Replacing interface residues in a nanobody directed at a DUF4351 protein

The target was a DUF4351 domain-containing protein from Massilia horti, possibly a single domain of it: MQDICSLERERNLPYISSFERKGREEGLREGRLKGKQEMLRDLLRRRFGELPPSAEKRLANASLDELTAWSIAVLEAKTLERVFASG

The starting binder was a nanobody of 116 residues: QVQLQESGGGLVQAGGSLRLSCAASGNIGRIEFAGWYRQAPGKEREFVAGIFRGFTFYADSVKGRFTISRDNAKNTVYLQMNSLKPEDTAVYYCAALMRGRSPTYWGQGTQVTVSS

This is the structural model for those sequences.
Amino acid sequence: MQDICSLERERNLPYISSFERKGREEGLREGRLKGKQEMLRDLLRRRFGELPPSAEKRLANASLDELTAWSIAVLEAKTLERVFASG
Amino acid sequence: QVQLQESGGGLVQAGGSLRLSCAASGNIGRIEFAGWYRQAPGKEREFVAGIFRGFTFYADSVKGRFTISRDNAKNTVYLQMNSLKPEDTAVYYCAALMRGRSPTYWGQGTQVTVSS
């Protein structure tokens, strides 16, 4: 369960229950997902202009792995369709 | 006119290190998103590493050995390549999206050769 974009790990954690730790981990994962979605949306708009509604839906429903694969593709792809094909 | 210029390639023994640089000329603006790709003879070009804002990306084959970084004052992106293997031998290309511009810019490539 390692974050491929960040290696920061907390060192001096106070004791917290497994329930509280679980909720905290989900919040961090959601923040990373939203951050990658916003990053990729900006990159796609930069390369290809305004995004069609279908692309916005794909971004909203994407996994972290898909967002990573698409972000990797954005520099080389010649079309928006090629970016999404890489995932 | 060269708009992205790679440098730092060369011949190195396996286990060695190289640092590649990719400098953007001032007339095409500031680097926003940059990446490194490589192409070995007879193979397709493949992604190596990328950097955008606080996000970095690495191909599985280079994770833990290569580090991408940037120096905004010099408008330059670096690829530190450690623990090099013969399989890393390739022409390395820099690619970038520039602030306020749509197309991806590509460098002309720098050769990296890792001898056993």

The site lay on the target's helices, where the nonpolar M39, L43, I72, V74 and L75 sat among the charged K36, D42, R46, R47 and E76. The nanobody met it with all three CDR loops and with framework residues Y37, R45, F47 and W106. Numbering runs sequentially along each chain and follows no antibody scheme.

All structures and effects described here came from computation, and none from experiment. Each design was built on and compared with the reference, the best design up to that point, which at first was the starting nanobody.

The first design made three replacements in CDR2: R53S, F55S and F57L. R53 had formed a salt bridge with target D42 while lying near the like-charged R46. F55 had rested on target K36 and M39, and F57 on M39, S71 and I72. The design ranked lower than the reference. It could not be placed reliably on the target, so its contacts were unknown. Giving up two aromatic rings and a salt bridge together may have left the loop with too little grip.

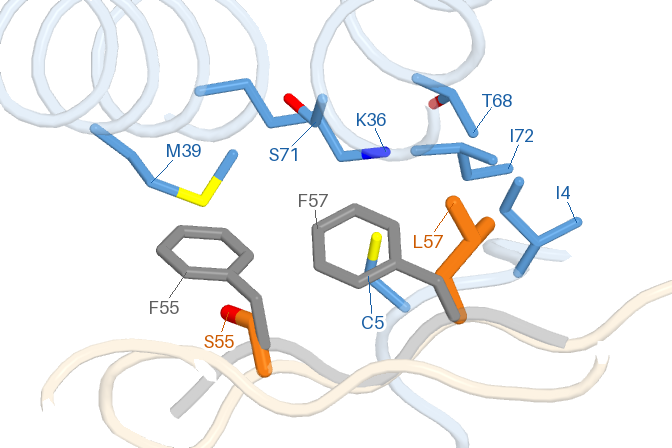
F57L and F55S laid onto the reference pose near target K36, M39, S71 and I72, with old side chains gray, new ones orange and target residues blue. The close-ups each come from a single predicted structure, whose polar contacts are dashed; the text follows the consensus of the predictions, so the two can differ.

The second design paired F57K with L97A. Alongside the F57 contacts just described, the CDR3 residue L97 had leaned against target R47 and L75. This pair came out far behind in the prediction and gave no dependable binding mode. Both replacements withdrew nonpolar surface, and lysine also brought a charge toward a greasy patch, so either could have been responsible.

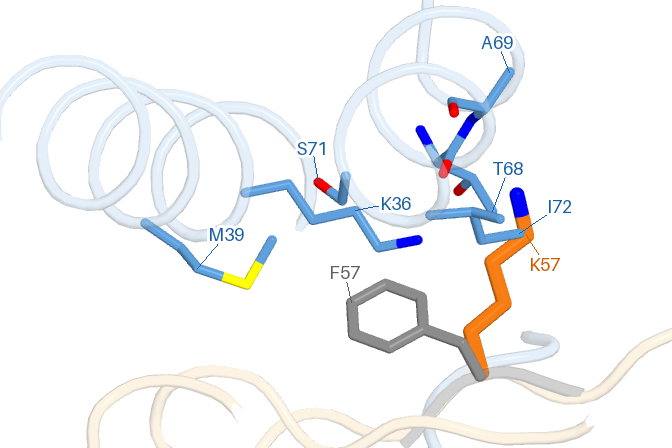
F57K laid onto the reference pose near target M39, S71 and I72.

Next came F55W, L97E and T104V. F55 had covered target K36 and M39, and L97 had met R47 and L75. T104, in CDR3, had hydrogen-bonded to target R47 and to the backbone of L75, whose side chain it also touched. The combination was predicted to be very damaging, and its position on the target was uncertain. Valine resembles threonine in shape but lacks the hydroxyl for side-chain hydrogen bonds, while glutamate would be a poor neighbour for L75.

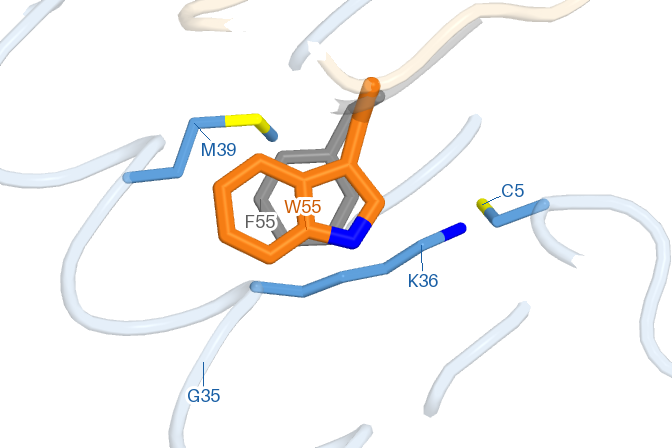
F55W laid onto the reference pose beside target K36 and M39.

The fourth design combined F55Y with A95V and M98W in CDR3. F55 had lain against target K36 and M39, whereas A95 only grazed L75 and M98 only grazed R46. It ranked much lower, again without a trustworthy pose. All three side chains had grown, which suggested crowding, though there were no modelled contacts to confirm it.

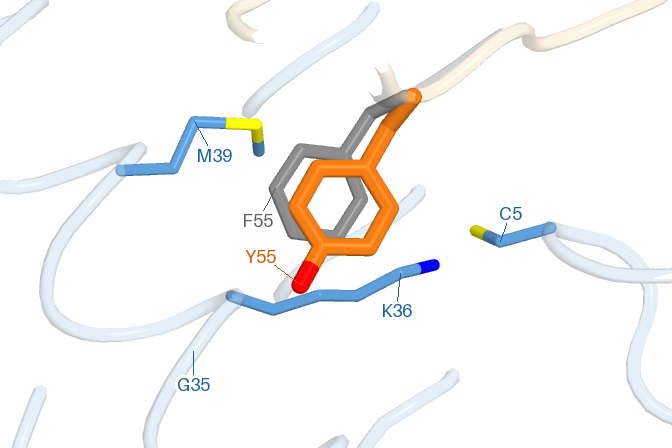
F55Y laid onto the reference pose beside target K36 and M39.

R53E, F55G and S102P followed. They replaced the arginine paired with target D42, the ring over K36 and M39, and a CDR3 serine that hydrogen-bonded to the backbone of target R46. The set was predicted to be very harmful, and no convincing complex emerged. Glutamate could have been repelled by D42, glycine offered no side chain, and proline could neither donate a hydrogen bond nor flex as serine did.

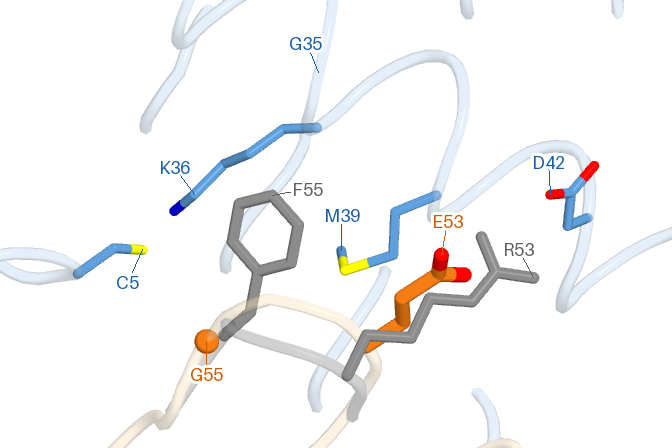
F55G and R53E laid onto the reference pose near target K36, M39 and D42.

The sixth design joined F33V in CDR1 to R53S and F55S. F33 had pressed against target L43, V74 and L75, R53 had paired with D42, and F55 had touched K36 and M39. This design came out ahead in the prediction and became the reference. V33 touched target L43, I72 and L75. S53 lay against M39 and made a backbone hydrogen bond to K36, while S55 hydrogen-bonded to K36 and touched T68. Binder F52 also gained a backbone hydrogen bond to K36, although it left L43, F57 left M39, and Y37 lost its bond to the I72 backbone.

Smaller side chains seemed to let CDR2 settle around target K36. The same two serines had appeared in the first design, so their value depended on context: F33V may have helped, keeping F57 may have mattered, or both.

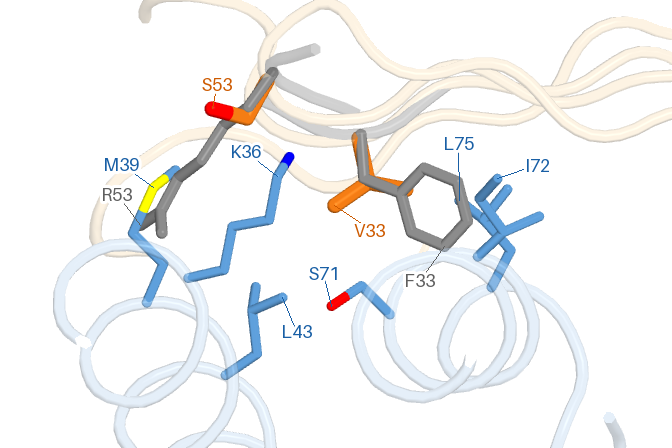
F33V and R53S, with the old binder laid onto the new pose, near target K36, M39, L43, I72 and L75.

On this reference, the seventh design introduced G50L and T104D. G50 in CDR2 had been in marginal contact with target I72, and T104 had kept its hydrogen bonds to R47 and the L75 backbone. The pair ranked far lower and could not be positioned with confidence. Leucine may have lacked room where glycine had been. Aspartate, though attractive to an arginine, could not donate a hydrogen bond to a backbone carbonyl as threonine can.

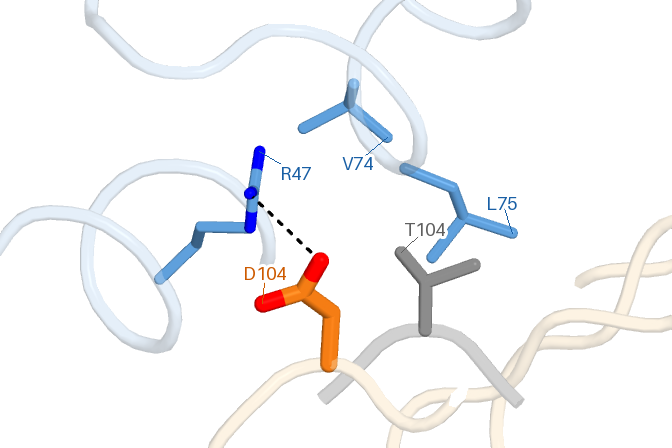
T104D beside target R47, V74 and L75.

The eighth design carried E32F, A34G and M98T. E32 in CDR1 had touched target L43 and formed a salt bridge with R46, while A34 brushed L75 and M98 brushed R46. In the prediction it fell well behind. F32 lay against target D42 and R46, G34 still brushed L75, and T98 made no lasting contact. Binder R101 and S102 both lost their hydrogen bonds to target R46. With the salt bridge also gone, the likely cost was the loss of polar anchoring at that arginine.

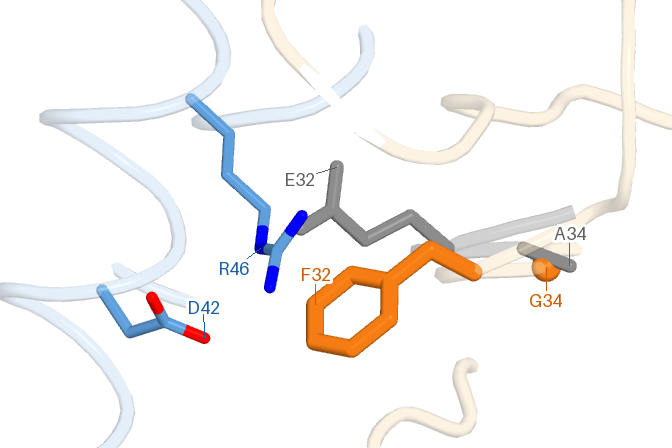
E32F and A34G, with the old binder laid onto the new pose, and target D42 and R46.

F52P, A96P and L97I were then tried together. F52 had touched target K36, M39 and S71 and hydrogen-bonded to K36 through its backbone. A96 had skimmed L75, and L97 now sat against L43, V74 and L75. These replacements were predicted to be highly damaging, and the pose was unresolved. Two prolines could have distorted the loops while removing a well-connected ring, so little could be learned about the milder L97I.

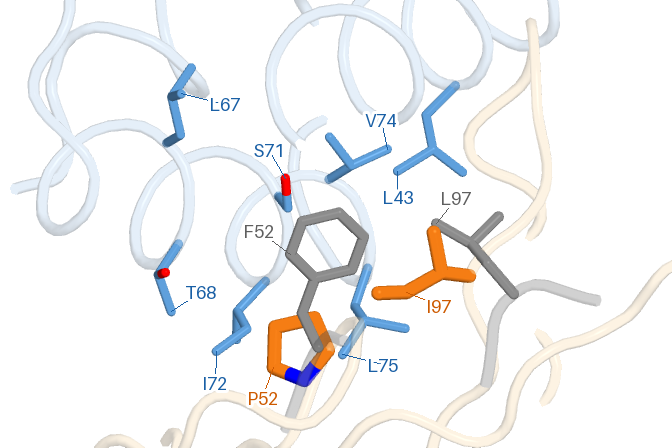
F52P and L97I laid onto the reference pose near target L43, S71, V74 and L75.

The tenth design contained V33S, L97Y and R101Q. V33 and L97 had together covered target L43, I72, V74 and L75, and the backbone of R101 had hydrogen-bonded to R46. It ranked much lower, with no reliable placement. A polar serine and a bulky tyrosine probably matched this hydrophobic patch less well than the aliphatic pair had.

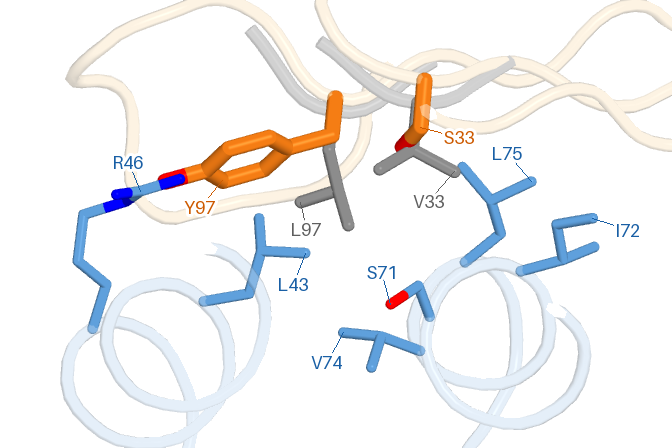
L97Y and V33S laid onto the reference pose near target L43, I72, V74 and L75.

The eleventh design combined G35F with S55A. G35 in CDR1 had only just reached target L75, while S55 had hydrogen-bonded to K36 and touched T68. The pair was predicted to be strongly harmful. F35 met target S71 and L75, but A55 had no persistent contact and the nanobody shifted. Some starting contacts of Y37, F52 and F57 returned, while V33 came away from target I72 and L75. The new ring may have displaced V33 just as the hydroxyl that held K36 was removed.

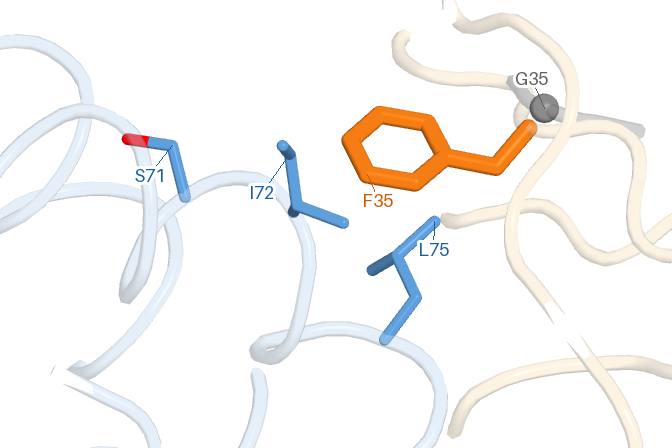
G35F, with the old binder laid onto the new pose, near target S71, I72 and L75.

The twelfth design made the replacements I51W and M98I. Both positions were peripheral, with I51 in CDR2 grazing target I72 and M98 grazing R46. The design ranked higher and became the reference. The new side chains remained just as peripheral. Binder V33 gained contact with target S71, and both V33 and E32 left L43. The contacts did not explain the gain, which may have come indirectly through loop shape.

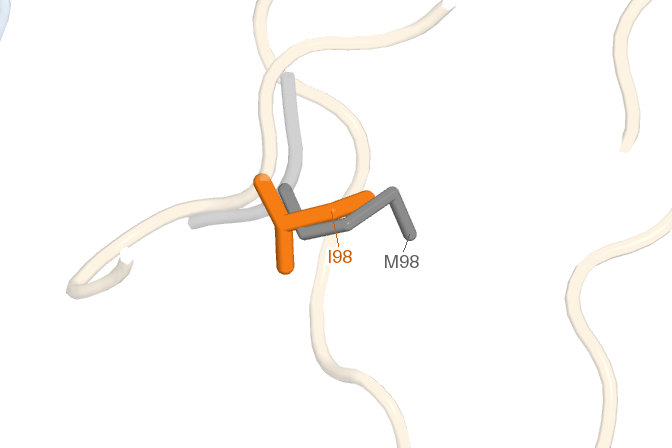
M98I, with no target residue close enough to be drawn.

T56S, I98L and S102R came next. T56 in CDR2 had lightly touched target T68, and I98 had lightly touched R46. S102 had hydrogen-bonded to the R46 backbone and, through its own backbone, to R47. This design came out far behind in the prediction. S56 and L98 had no stable contacts, and R102 lay against target R47 without either hydrogen bond. Binder V33 also traded target S71 and I72 for L43. A long positive side chain probably suited this pair of arginines less well than a small hydrogen-bonding one.

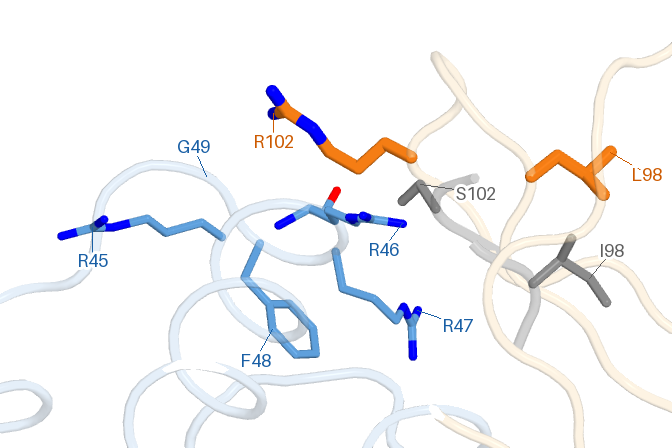
S102R and I98L, with target R46 and R47 among the residues drawn.

The fourteenth design changed CDR2 with S53W and T56H. S53 had touched target M39 and made a backbone hydrogen bond to K36, and T56 had skimmed T68. The pair was predicted to be very damaging. W53 reached target M39 and L43 but lost the bond to K36, H56 made no regular contact, and binder S102 lost its bond to R47. The extra hydrophobic contact apparently did not repay the lost hydrogen bonds.

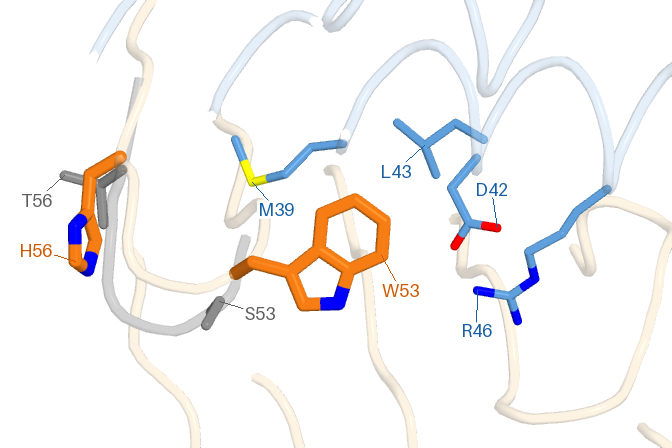
S53W and T56H, with the old binder laid onto the new pose, and target M39, D42, L43 and R46.

The fifteenth design changed CDR1 with G29L, R30S and E32W. G29 and R30 had made no consistent contact, while E32 had touched target M39 and formed a salt bridge with R46. The set was predicted to be advantageous and became the reference. L29 and S30 stayed off the target, and W32 spread across M39, D42 and L43. The backbone hydrogen bond to target R46 passed from binder R101 to G100, and S102 added contact with R46.

The broad tryptophan ring was a plausible source of the gain, although it was never tested alone. Unlike F32 in the eighth design, it reached the nonpolar M39 and L43, and CDR3 kept its hold on R46, which may have made the salt bridge dispensable.

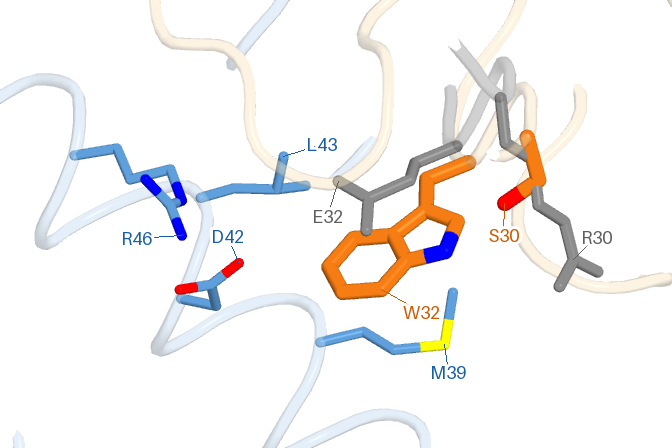
E32W and R30S, with target M39, D42, L43 and R46.

The sixteenth design paired G50L with G100E. G50 had grazed target I72, and the backbone of G100 had hydrogen-bonded to R46. It ranked far lower. L50 touched target S71 and L75, and E100 formed a salt bridge with R46, but W32 moved off M39 and D42 toward R46, and V33 left S71. The new contacts seemed to come at the expense of the existing fit. Both designs containing G50L had fared poorly, hinting that this position had little room.

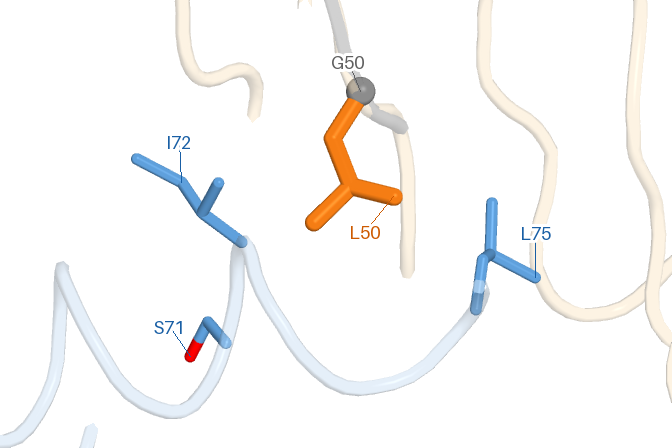
G50L, with the old binder laid onto the new pose, near target S71, I72 and L75.

The best design overall was the fifteenth, which carried G29L, R30S, E32W, F33V, I51W, R53S, F55S and M98I. It ranked far higher than the starting nanobody, and its interface was predicted with confidence. Its sequence was: QVQLQESGGGLVQAGGSLRLSCAASGNILSIWVAGWYRQAPGKEREFVAGWFSGSTFYADSVKGRFTISRDNAKNTVYLQMNSLKPEDTAVYYCAALIRGRSPTYWGQGTQVTVSS

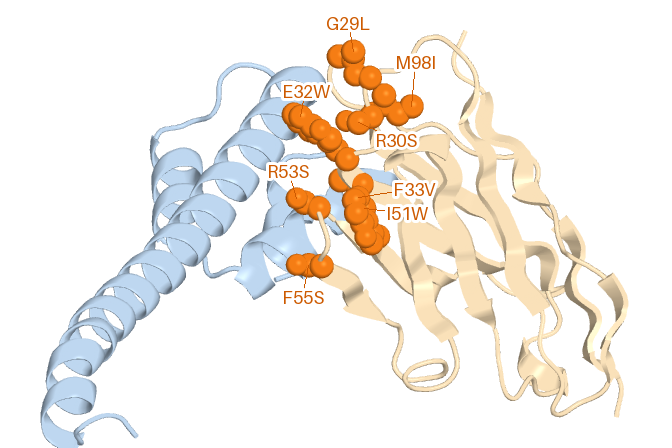
The final complex, with the target pale blue, the binder pale orange and side chains that differ from the start as orange spheres.

Against this target, the predictions favored a hydrophobic centre bordered by hydrogen bonds. In the binder, that meant aliphatic V33 and L97 over the target patch of L43, I72, V74 and L75, a broad W32 across M39 and L43, and aromatic F52 beside M39 and S71. At one edge, small serines at 53 and 55 held target K36. At the other, G100, S102 and T104 hydrogen-bonded to target R46, R47 and the L75 backbone. Framework Y37, R45, F47 and W106, never varied, covered target I72, L75 and E76, with R45 supplying a salt bridge.

The predictions disfavored designs with bulk at binder positions 35, 50 or 53, prolines in the contacting loops, polar groups on the hydrophobic patch, or the loss of the hydroxyls at 55, 102 and 104. Designs that replaced F57 or L97 also ranked lower. Because replacements always came in groups, these preferences are inferences, but they suggest that a new contact or salt bridge helps little if it disturbs the fit around it.